A nanobody against an ArsR-type helix-turn-helix protein

Let's begin with the surface our binder covers: a patch of helices and adjoining loops, mixing histidines and charged residues with small hydrophobic spots. It belongs to an HTH arsR-type domain-containing protein from the Bacteroidota/Chlorobiota group. Every structure and outcome here is computed, and none is measured.

Here is the target: MVSTGVSTEGAACACTPVTAHLDVQEVEALAAQLKALAHPIRLRMVDLIHAHGGQLCVCEFEQHFDVKQPTISHHLKILREAGLIRSRQEGAWVHHAVEPAAFAHLRALMARFAAEGEVPSPETAIRTA

And here is the starting nanobody: QVQLQESGGGLVQAGGSLRLSCAASGNISSIFEEGWYRQAPGKEREFVASIESDGNIDYADSVKGRFTISRDNAKNTVYLQMNSLKPEDTAVYYCAVTQFPRGRGGEIKEYWGQGTQVTVSS

Here is the predicted structure of the unmutated complex.
Amino acid sequence: MVSTGVSTEGAACACTPVTAHLDVQEVEALAAQLKALAHPIRLRMVDLIHAHGGQLCVCEFEQHFDVKQPTISHHLKILREAGLIRSRQEGAWVHHAVEPAAFAHLRALMARFAAEGEVPSPETAIRTA
Amino acid sequence: QVQLQESGGGLVQAGGSLRLSCAASGNISSIFEEGWYRQAPGKEREFVASIESDGNIDYADSVKGRFTISRDNAKNTVYLQMNSLKPEDTAVYYCAVTQFPRGRGGEIKEYWGQGTQVTVSS
């Protein structure tokens, strides 16, 4: 049974309308990158790659983590597929570097949220029923 | 320390099913991620599936759609349901957990089980 929705159009909100700054595709892309960073191993991996100027090989991660190479390789793949790092084969070595453009976009988002927004005064925020 | 005990391995014909179990005991309060890896003869150990404490699940492409990872928090046990098994799935399957200690100064630690053999005959 499809219930007819109860309309609330009669209870109009007198608040100032607000639209989101990010469209749906931007939200999905940024959320995927944030999800890739939301892991303790992956966050530390990005930190280590950045600190070493992009010349850290997989074997060196084992010196910084108490985890084994299969786990390290798994997490590096997740970071790469999210566009947060790039990898380059050089002979027998694979080198990793952070992707600065991806982090510039994330930084811009975080900076916008950290900025104080305009807060409506109590007089303009009060509405009569 | 975390102790891991795998079970449920064995011999099965192609197309069959097995369910692996990994029971965790010891200092388990800060386990962040639990997962399964496998190692076929002569090959490197590879990722199969994982489940994070927030319920986020990931699978290797080779097993997606056939394998299902799940967790029973009351039993501190992680399961790997393996359906539609192929000879290529033959390997020793290892349970692994990653512990993220709470508080300052803790290090991420990983613990492994001893493995359980899965053999899929054609």

Numbering runs sequentially along each chain, without an antibody scheme. Each mutant is made from the running best, initially this starting design.

Mutant 1. We start with Phe32→Tyr/Asn56→Gly. The binder's Phe32, in CDR1, rests on the target's His39 and Pro40, while Asn56, in CDR2, grazes target Lys35. Versus the running best, this mutant is predicted to bind about equally well, so we don't keep it. Tyrosine makes the same ring contacts, and glycine gives up only a marginal one.

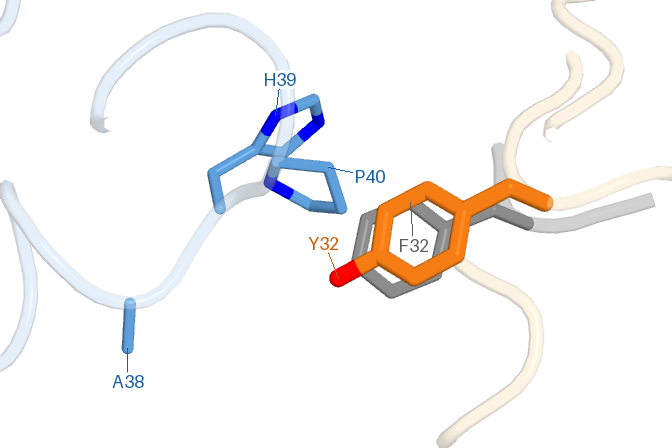
Phe32→Tyr beside target Ala38, His39 and Pro40, with the old side chain gray, the new one orange and the target's residues blue. In every panel, a dashed line is a polar contact in that particular model; the discussion ignores those that don't recur across predictions.

Mutant 2. The binder is altered by Glu33→Lys, in CDR1, where the glutamate lies against target His39 and hydrogen-bonds to it. Its predicted grip is greatly loosened. No reliable pose emerges. Lysine reverses the charge and cannot accept a hydrogen bond, which probably suits the histidine poorly.

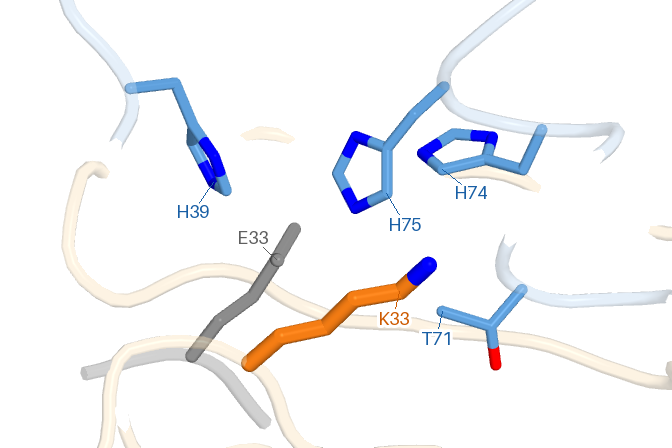
Glu33→Lys with target His39, Thr71, His74 and His75.

Mutant 3. If the binder undergoes Glu33→Gln at that same His39 contact, its complex is expected to form less readily. The pose is again uncertain. Glutamine keeps the shape and can still hydrogen-bond, so the negative charge itself seems to matter.

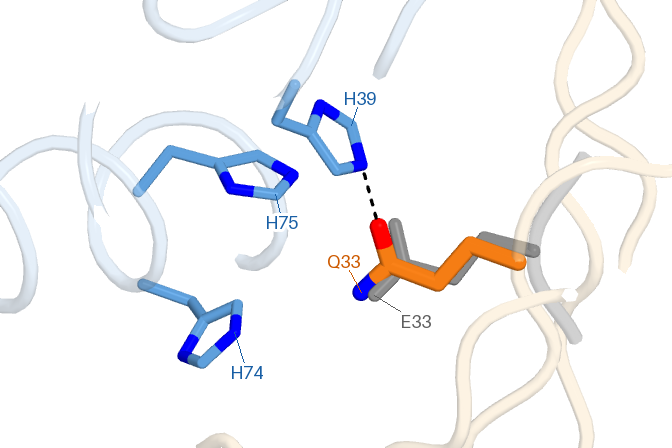
Glu33→Gln with target His39, His74 and His75.

Mutant 4. Now take Ser50→Asp/Thr98→Asn. Ser50, in CDR2, brushes target His74, and Thr98, in CDR3, brushes target Ile41. In the model, this looks like neither a better nor a worse binder, and we leave it. Asp50 still just reaches His74, Asn98 skims Ile41, Val67 and Thr71, and the binder's Phe32 slips off His39. Neither new side chain seems to gain a real hold.

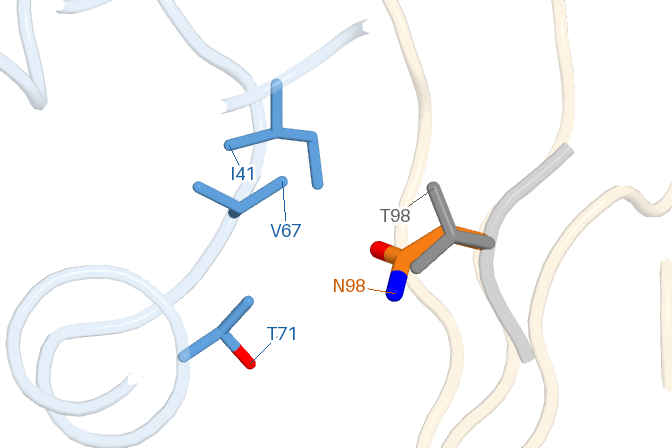
Thr98→Asn with target Ile41, Val67 and Thr71.

Mutant 5. Glu33→Leu/Asn56→Met puts hydrophobic side chains in place of the binder's hydrogen bond to His39 and its light touch on Lys35. We'd expect binding to be weaker than the running best's. There is no dependable pose. Losing Glu33 could explain that, though we can't separate the edits.

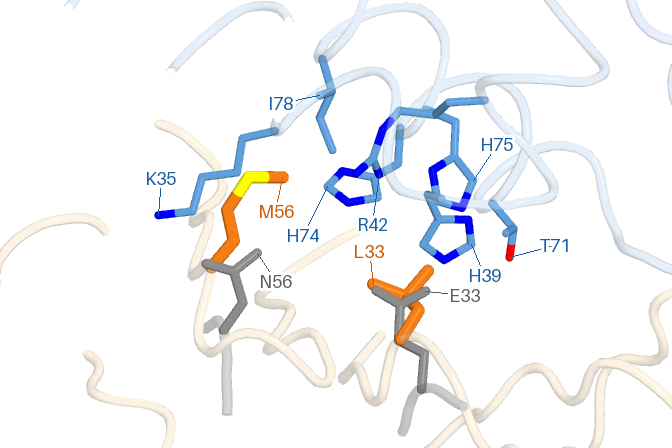
Glu33→Leu/Asn56→Met amid target residues including Lys35, His39, Arg42 and His75.

Mutant 6. Next is Glu52→Trp/Glu110→Pro. Glu52, in CDR2, leans on target His39. Glu110, in CDR3, lies against target Val67 and Thr71, hydrogen-bonds to Thr71 and the Lys68 backbone, and pairs backbone to backbone with Asp66. This mutant is predicted to bind far worse, and it cannot be placed with confidence. Proline lacks both the carboxylate and a backbone NH, and tryptophan may crowd His39. Either could be responsible.

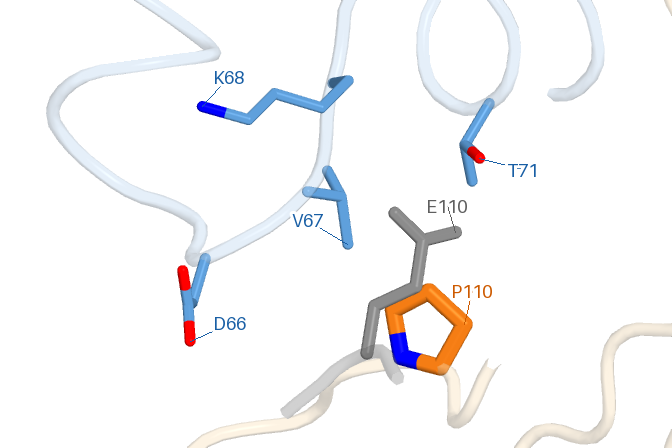
Glu110→Pro with target Asp66, Val67, Lys68 and Thr71.

Mutant 7. The binder is altered by Phe32→Tyr/Asp58→Ile. Phe32 sits on His39 and Pro40, and Asp58, in CDR2, grazes target His74 and Ile78. The modelled grip tightens, and this becomes the running best. Both new residues keep the old contacts. Elsewhere, the binder's Glu33 loses its packing on His39, and its Asp61 nears the like-charged target Glu81. These contacts don't explain the gain. Isoleucine may suit Ile78 better than an acid does, but neither edit is tested alone.

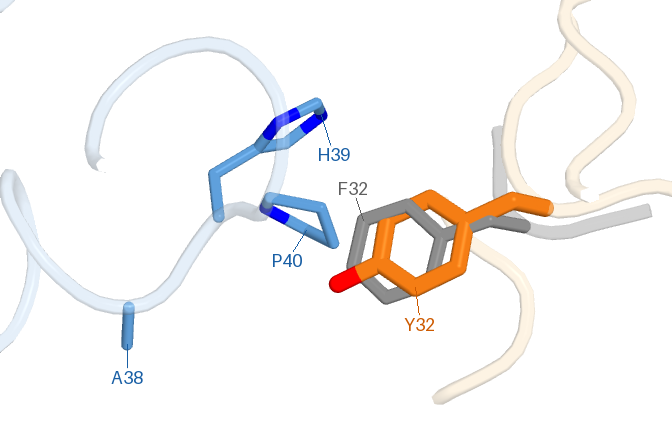
Phe32→Tyr with target Ala38, His39 and Pro40.

Mutant 8. If the binder now undergoes Tyr32→Ile, giving up the ring on His39 and Pro40, the complex is predicted to form more readily. We carry this forward. Ile32 touches only Pro40, but the binder's Glu33 adds a hydrogen bond to target His75, and Glu52 settles against His39 and forms a salt bridge with target Arg42. Framework Tyr37 loses its hydrogen bond to Thr71. Perhaps the smaller side chain lets both glutamates seat better.

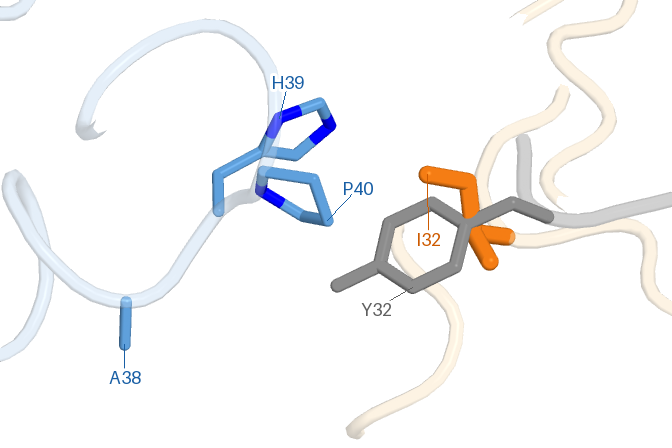
Tyr32→Ile with target Ala38, His39 and Pro40.

Mutant 9. Glu33→Thr/Glu52→Trp replaces both of those acids, one bonded to His39 and His75, the other paired with Arg42. Computationally, this looks like a far worse binder than the running best. No convincing pose is found, plausibly because neither replacement offers negative charge to this histidine and arginine patch.

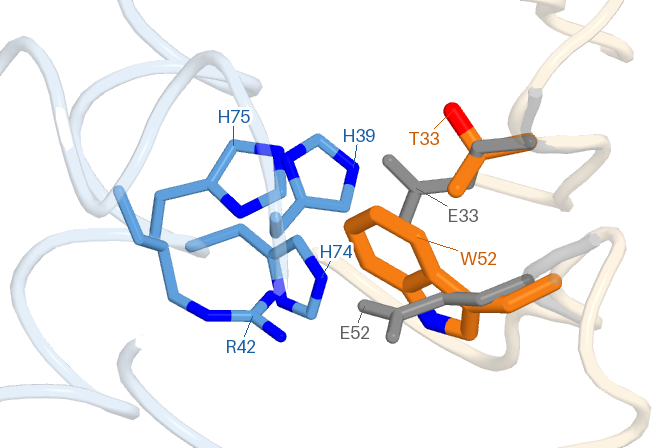
Glu33→Thr/Glu52→Trp laid onto the earlier design's pose, with target His39, Arg42, His74 and His75.

Mutant 10. Consider Glu110→Met, where the glutamate touches Val67 and Thr71 and hydrogen-bonds to Thr71 and the Lys68 backbone. We'd expect binding to be much weaker. Methionine preserves the packing but makes neither bond. The binder's Trp112 also leaves Lys68, although Tyr37 regains its bond to Thr71. Filling the space is apparently not enough without the polar contacts.

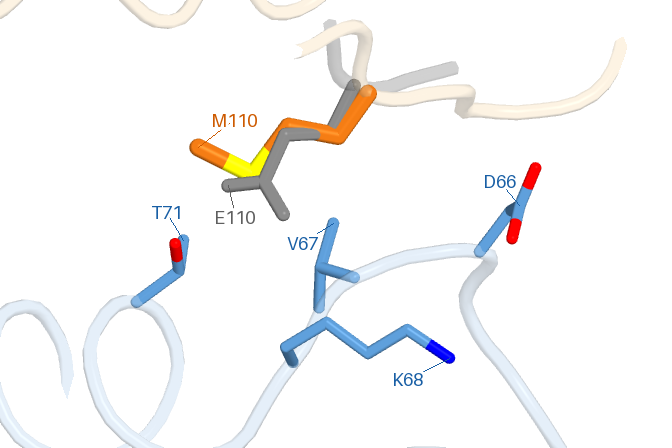
Glu110→Met with target Asp66, Val67, Lys68 and Thr71.

Mutant 11. Ile32→Val/Glu110→Lys trims the residue on Pro40 and reverses the charge of the one bonded to Thr71 and Lys68. Versus the running best, it is predicted to bind far worse. We get no trustworthy pose. Lysine cannot accept the glutamate's hydrogen bonds, a likely cause, though valine may contribute.

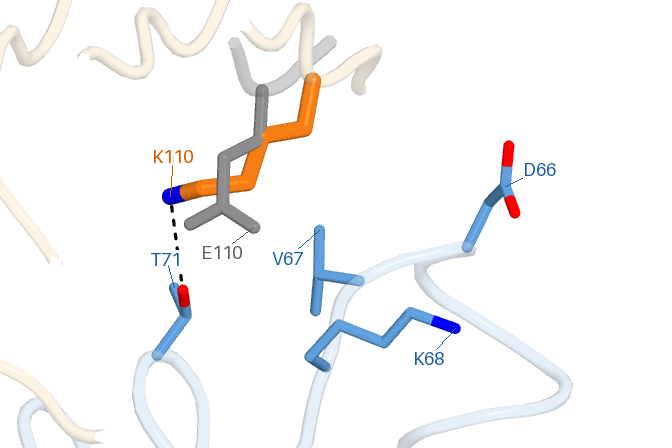
Glu110→Lys with target Asp66, Val67, Lys68 and Thr71.

Mutant 12. The binder is altered by Glu52→Trp/Asn56→Trp, replacing the partner of His39 and Arg42 and the residue grazing Lys35. Its computed grip is much loosened, and its position is uncertain. Tryptophan cannot make the salt bridge, and the rings may be too bulky. Every mutant with Trp52 so far has fared badly, but always with a second edit.

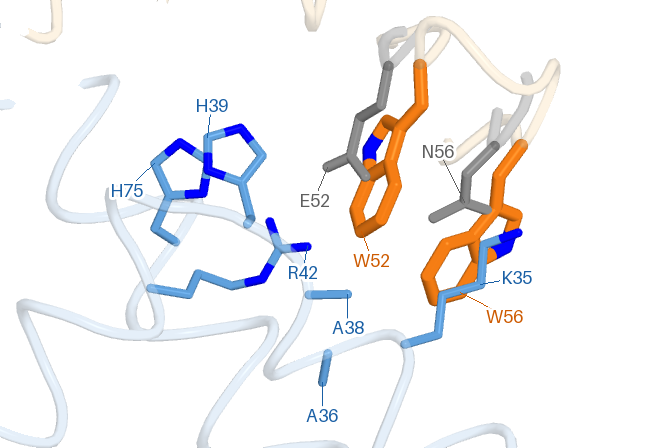
Glu52→Trp/Asn56→Trp amid target residues including Lys35, His39, Arg42 and His75.

Mutant 13. Ile32→Met/Glu52→His changes the binder's contact with Pro40 and its contacts with His39 and Arg42. The complex is expected to form less readily. Met32 finds no lasting partner, His52 only brushes His39, and the salt bridge is gone. Glu33 also loses His75, while Glu110 recovers its backbone bond with Asp66. The losses around His39 probably outweigh that gain.

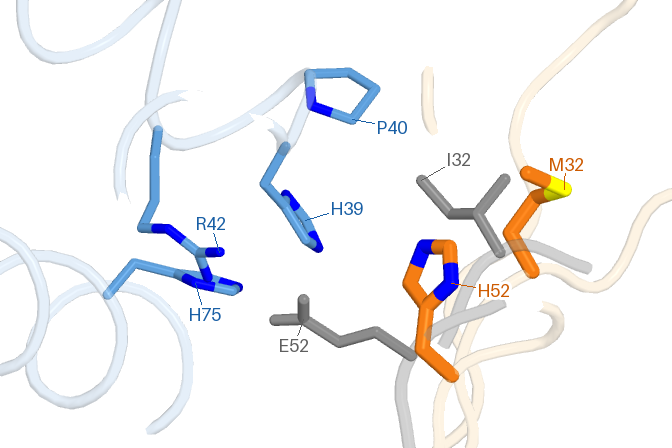
Ile32→Met/Glu52→His with target His39, Pro40, Arg42 and His75.

Mutant 14. Glu33→Ile changes only the residue bonded to His39 and His75. In the model, this looks like a far worse binder, with no credible pose. Isoleucine can bond to neither histidine, which fits the idea that this site needs a carboxylate.

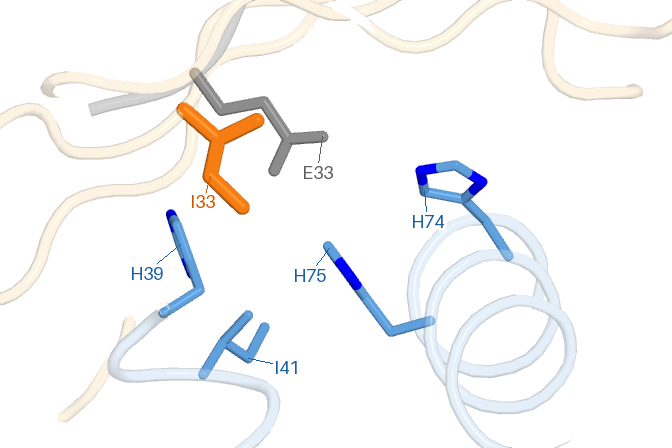
Glu33→Ile with target His39, Ile41, His74 and His75.

Mutant 15. Gln99→Arg changes a CDR3 residue with no regular target contact. We'd expect binding on par with the running best's, so we keep glutamine. Arginine finds no partner either, which may be why it matters little. Tyr37 regains its bond to Thr71 and Glu110 its backbone bond to Asp66, without evident benefit.

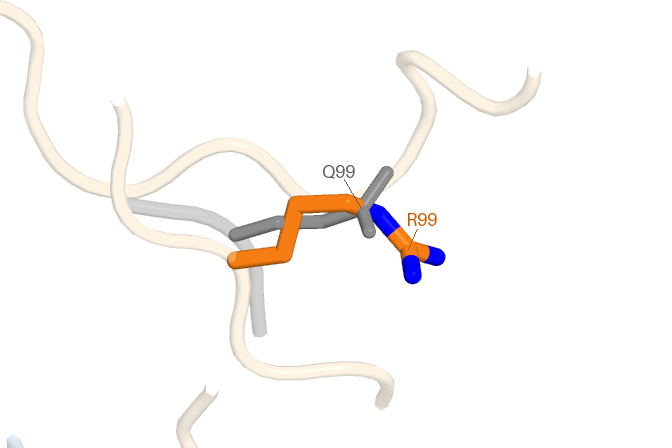
Gln99→Arg, with no target residue close enough to draw.

Mutant 16. Now take Ile58→Trp, where the isoleucine has come to rest on target His74. This mutant is predicted to bind better, and it becomes the running best. Tryptophan spans target Lys35, His74 and Ile78, and the binder's Tyr37 again bonds to Thr71. The broad ring probably covers surface that isoleucine cannot reach.

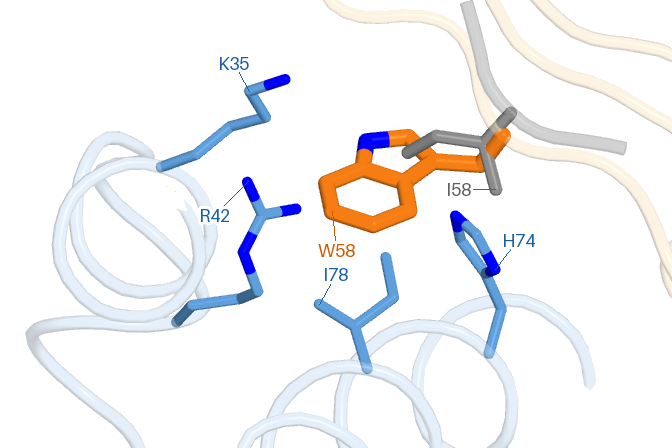
Ile58→Trp with target Lys35, Arg42, His74 and Ile78.

Mutant 17. The binder is altered by Trp58→Ile/Phe100→Leu, exchanging that ring and a CDR3 ring that sits on target Pro40. Its predicted grip is loosened, so both rings stay. Leu100 still touches Pro40, but Ile58 holds only His74. Undoing the previous gain could account for the drop, leaving leucine's effect unknown.

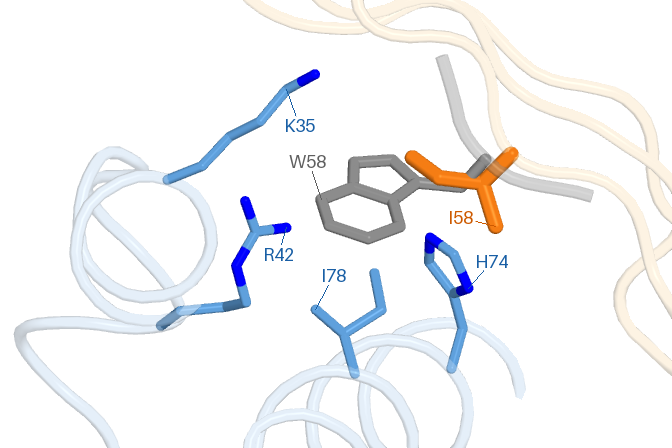
Trp58→Ile with target Lys35, Arg42, His74 and Ile78.

The best design overall is therefore mutant 16, which differs from the start by Phe32→Ile/Asp58→Trp. It is predicted to bind far better than the start, with a confidently modelled interface.

Here is its sequence: QVQLQESGGGLVQAGGSLRLSCAASGNISSIIEEGWYRQAPGKEREFVASIESDGNIWYADSVKGRFTISRDNAKNTVYLQMNSLKPEDTAVYYCAVTQFPRGRGGEIKEYWGQGTQVTVSS

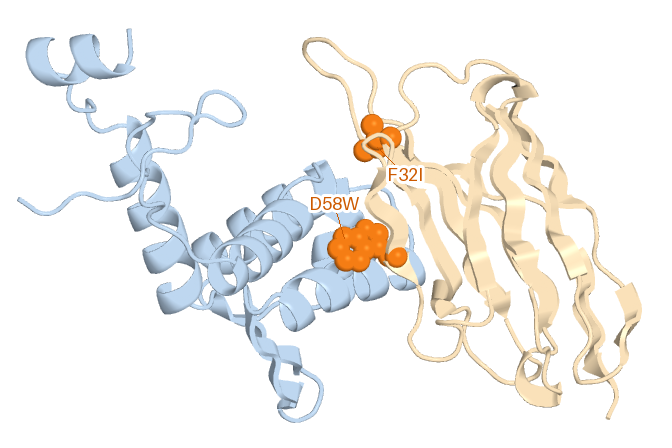
The final complex, target pale blue and binder pale orange, with side chains that differ from the start as orange spheres.

So what does this target want? The predictions favor acids at three binder positions: Glu33 for target His39 and His75, Glu110 for Thr71 and the Lys68 backbone, and Glu52 for Arg42, though that last is never changed alone. They also favor a compact hydrophobic Ile32 on Pro40 and a broad aromatic Trp58 across Lys35, His74 and Ile78.

Other contacts are largely untested. The binder's Phe100 and Ile108 cover the target's Pro40 and Ile41 patch, and its Lys109 and Asp61 pair with target Asp66 and Lys77. From the framework, Tyr37 and Arg45 meet target Pro70, Phe47 meets His74, and Trp112 meets Lys68.

The edits tried at binder positions 50, 98 and 99 make little predicted difference. Above all, the predictions advise against trading the three glutamates for neutral, bulky or positive side chains, even ones that preserve the packing.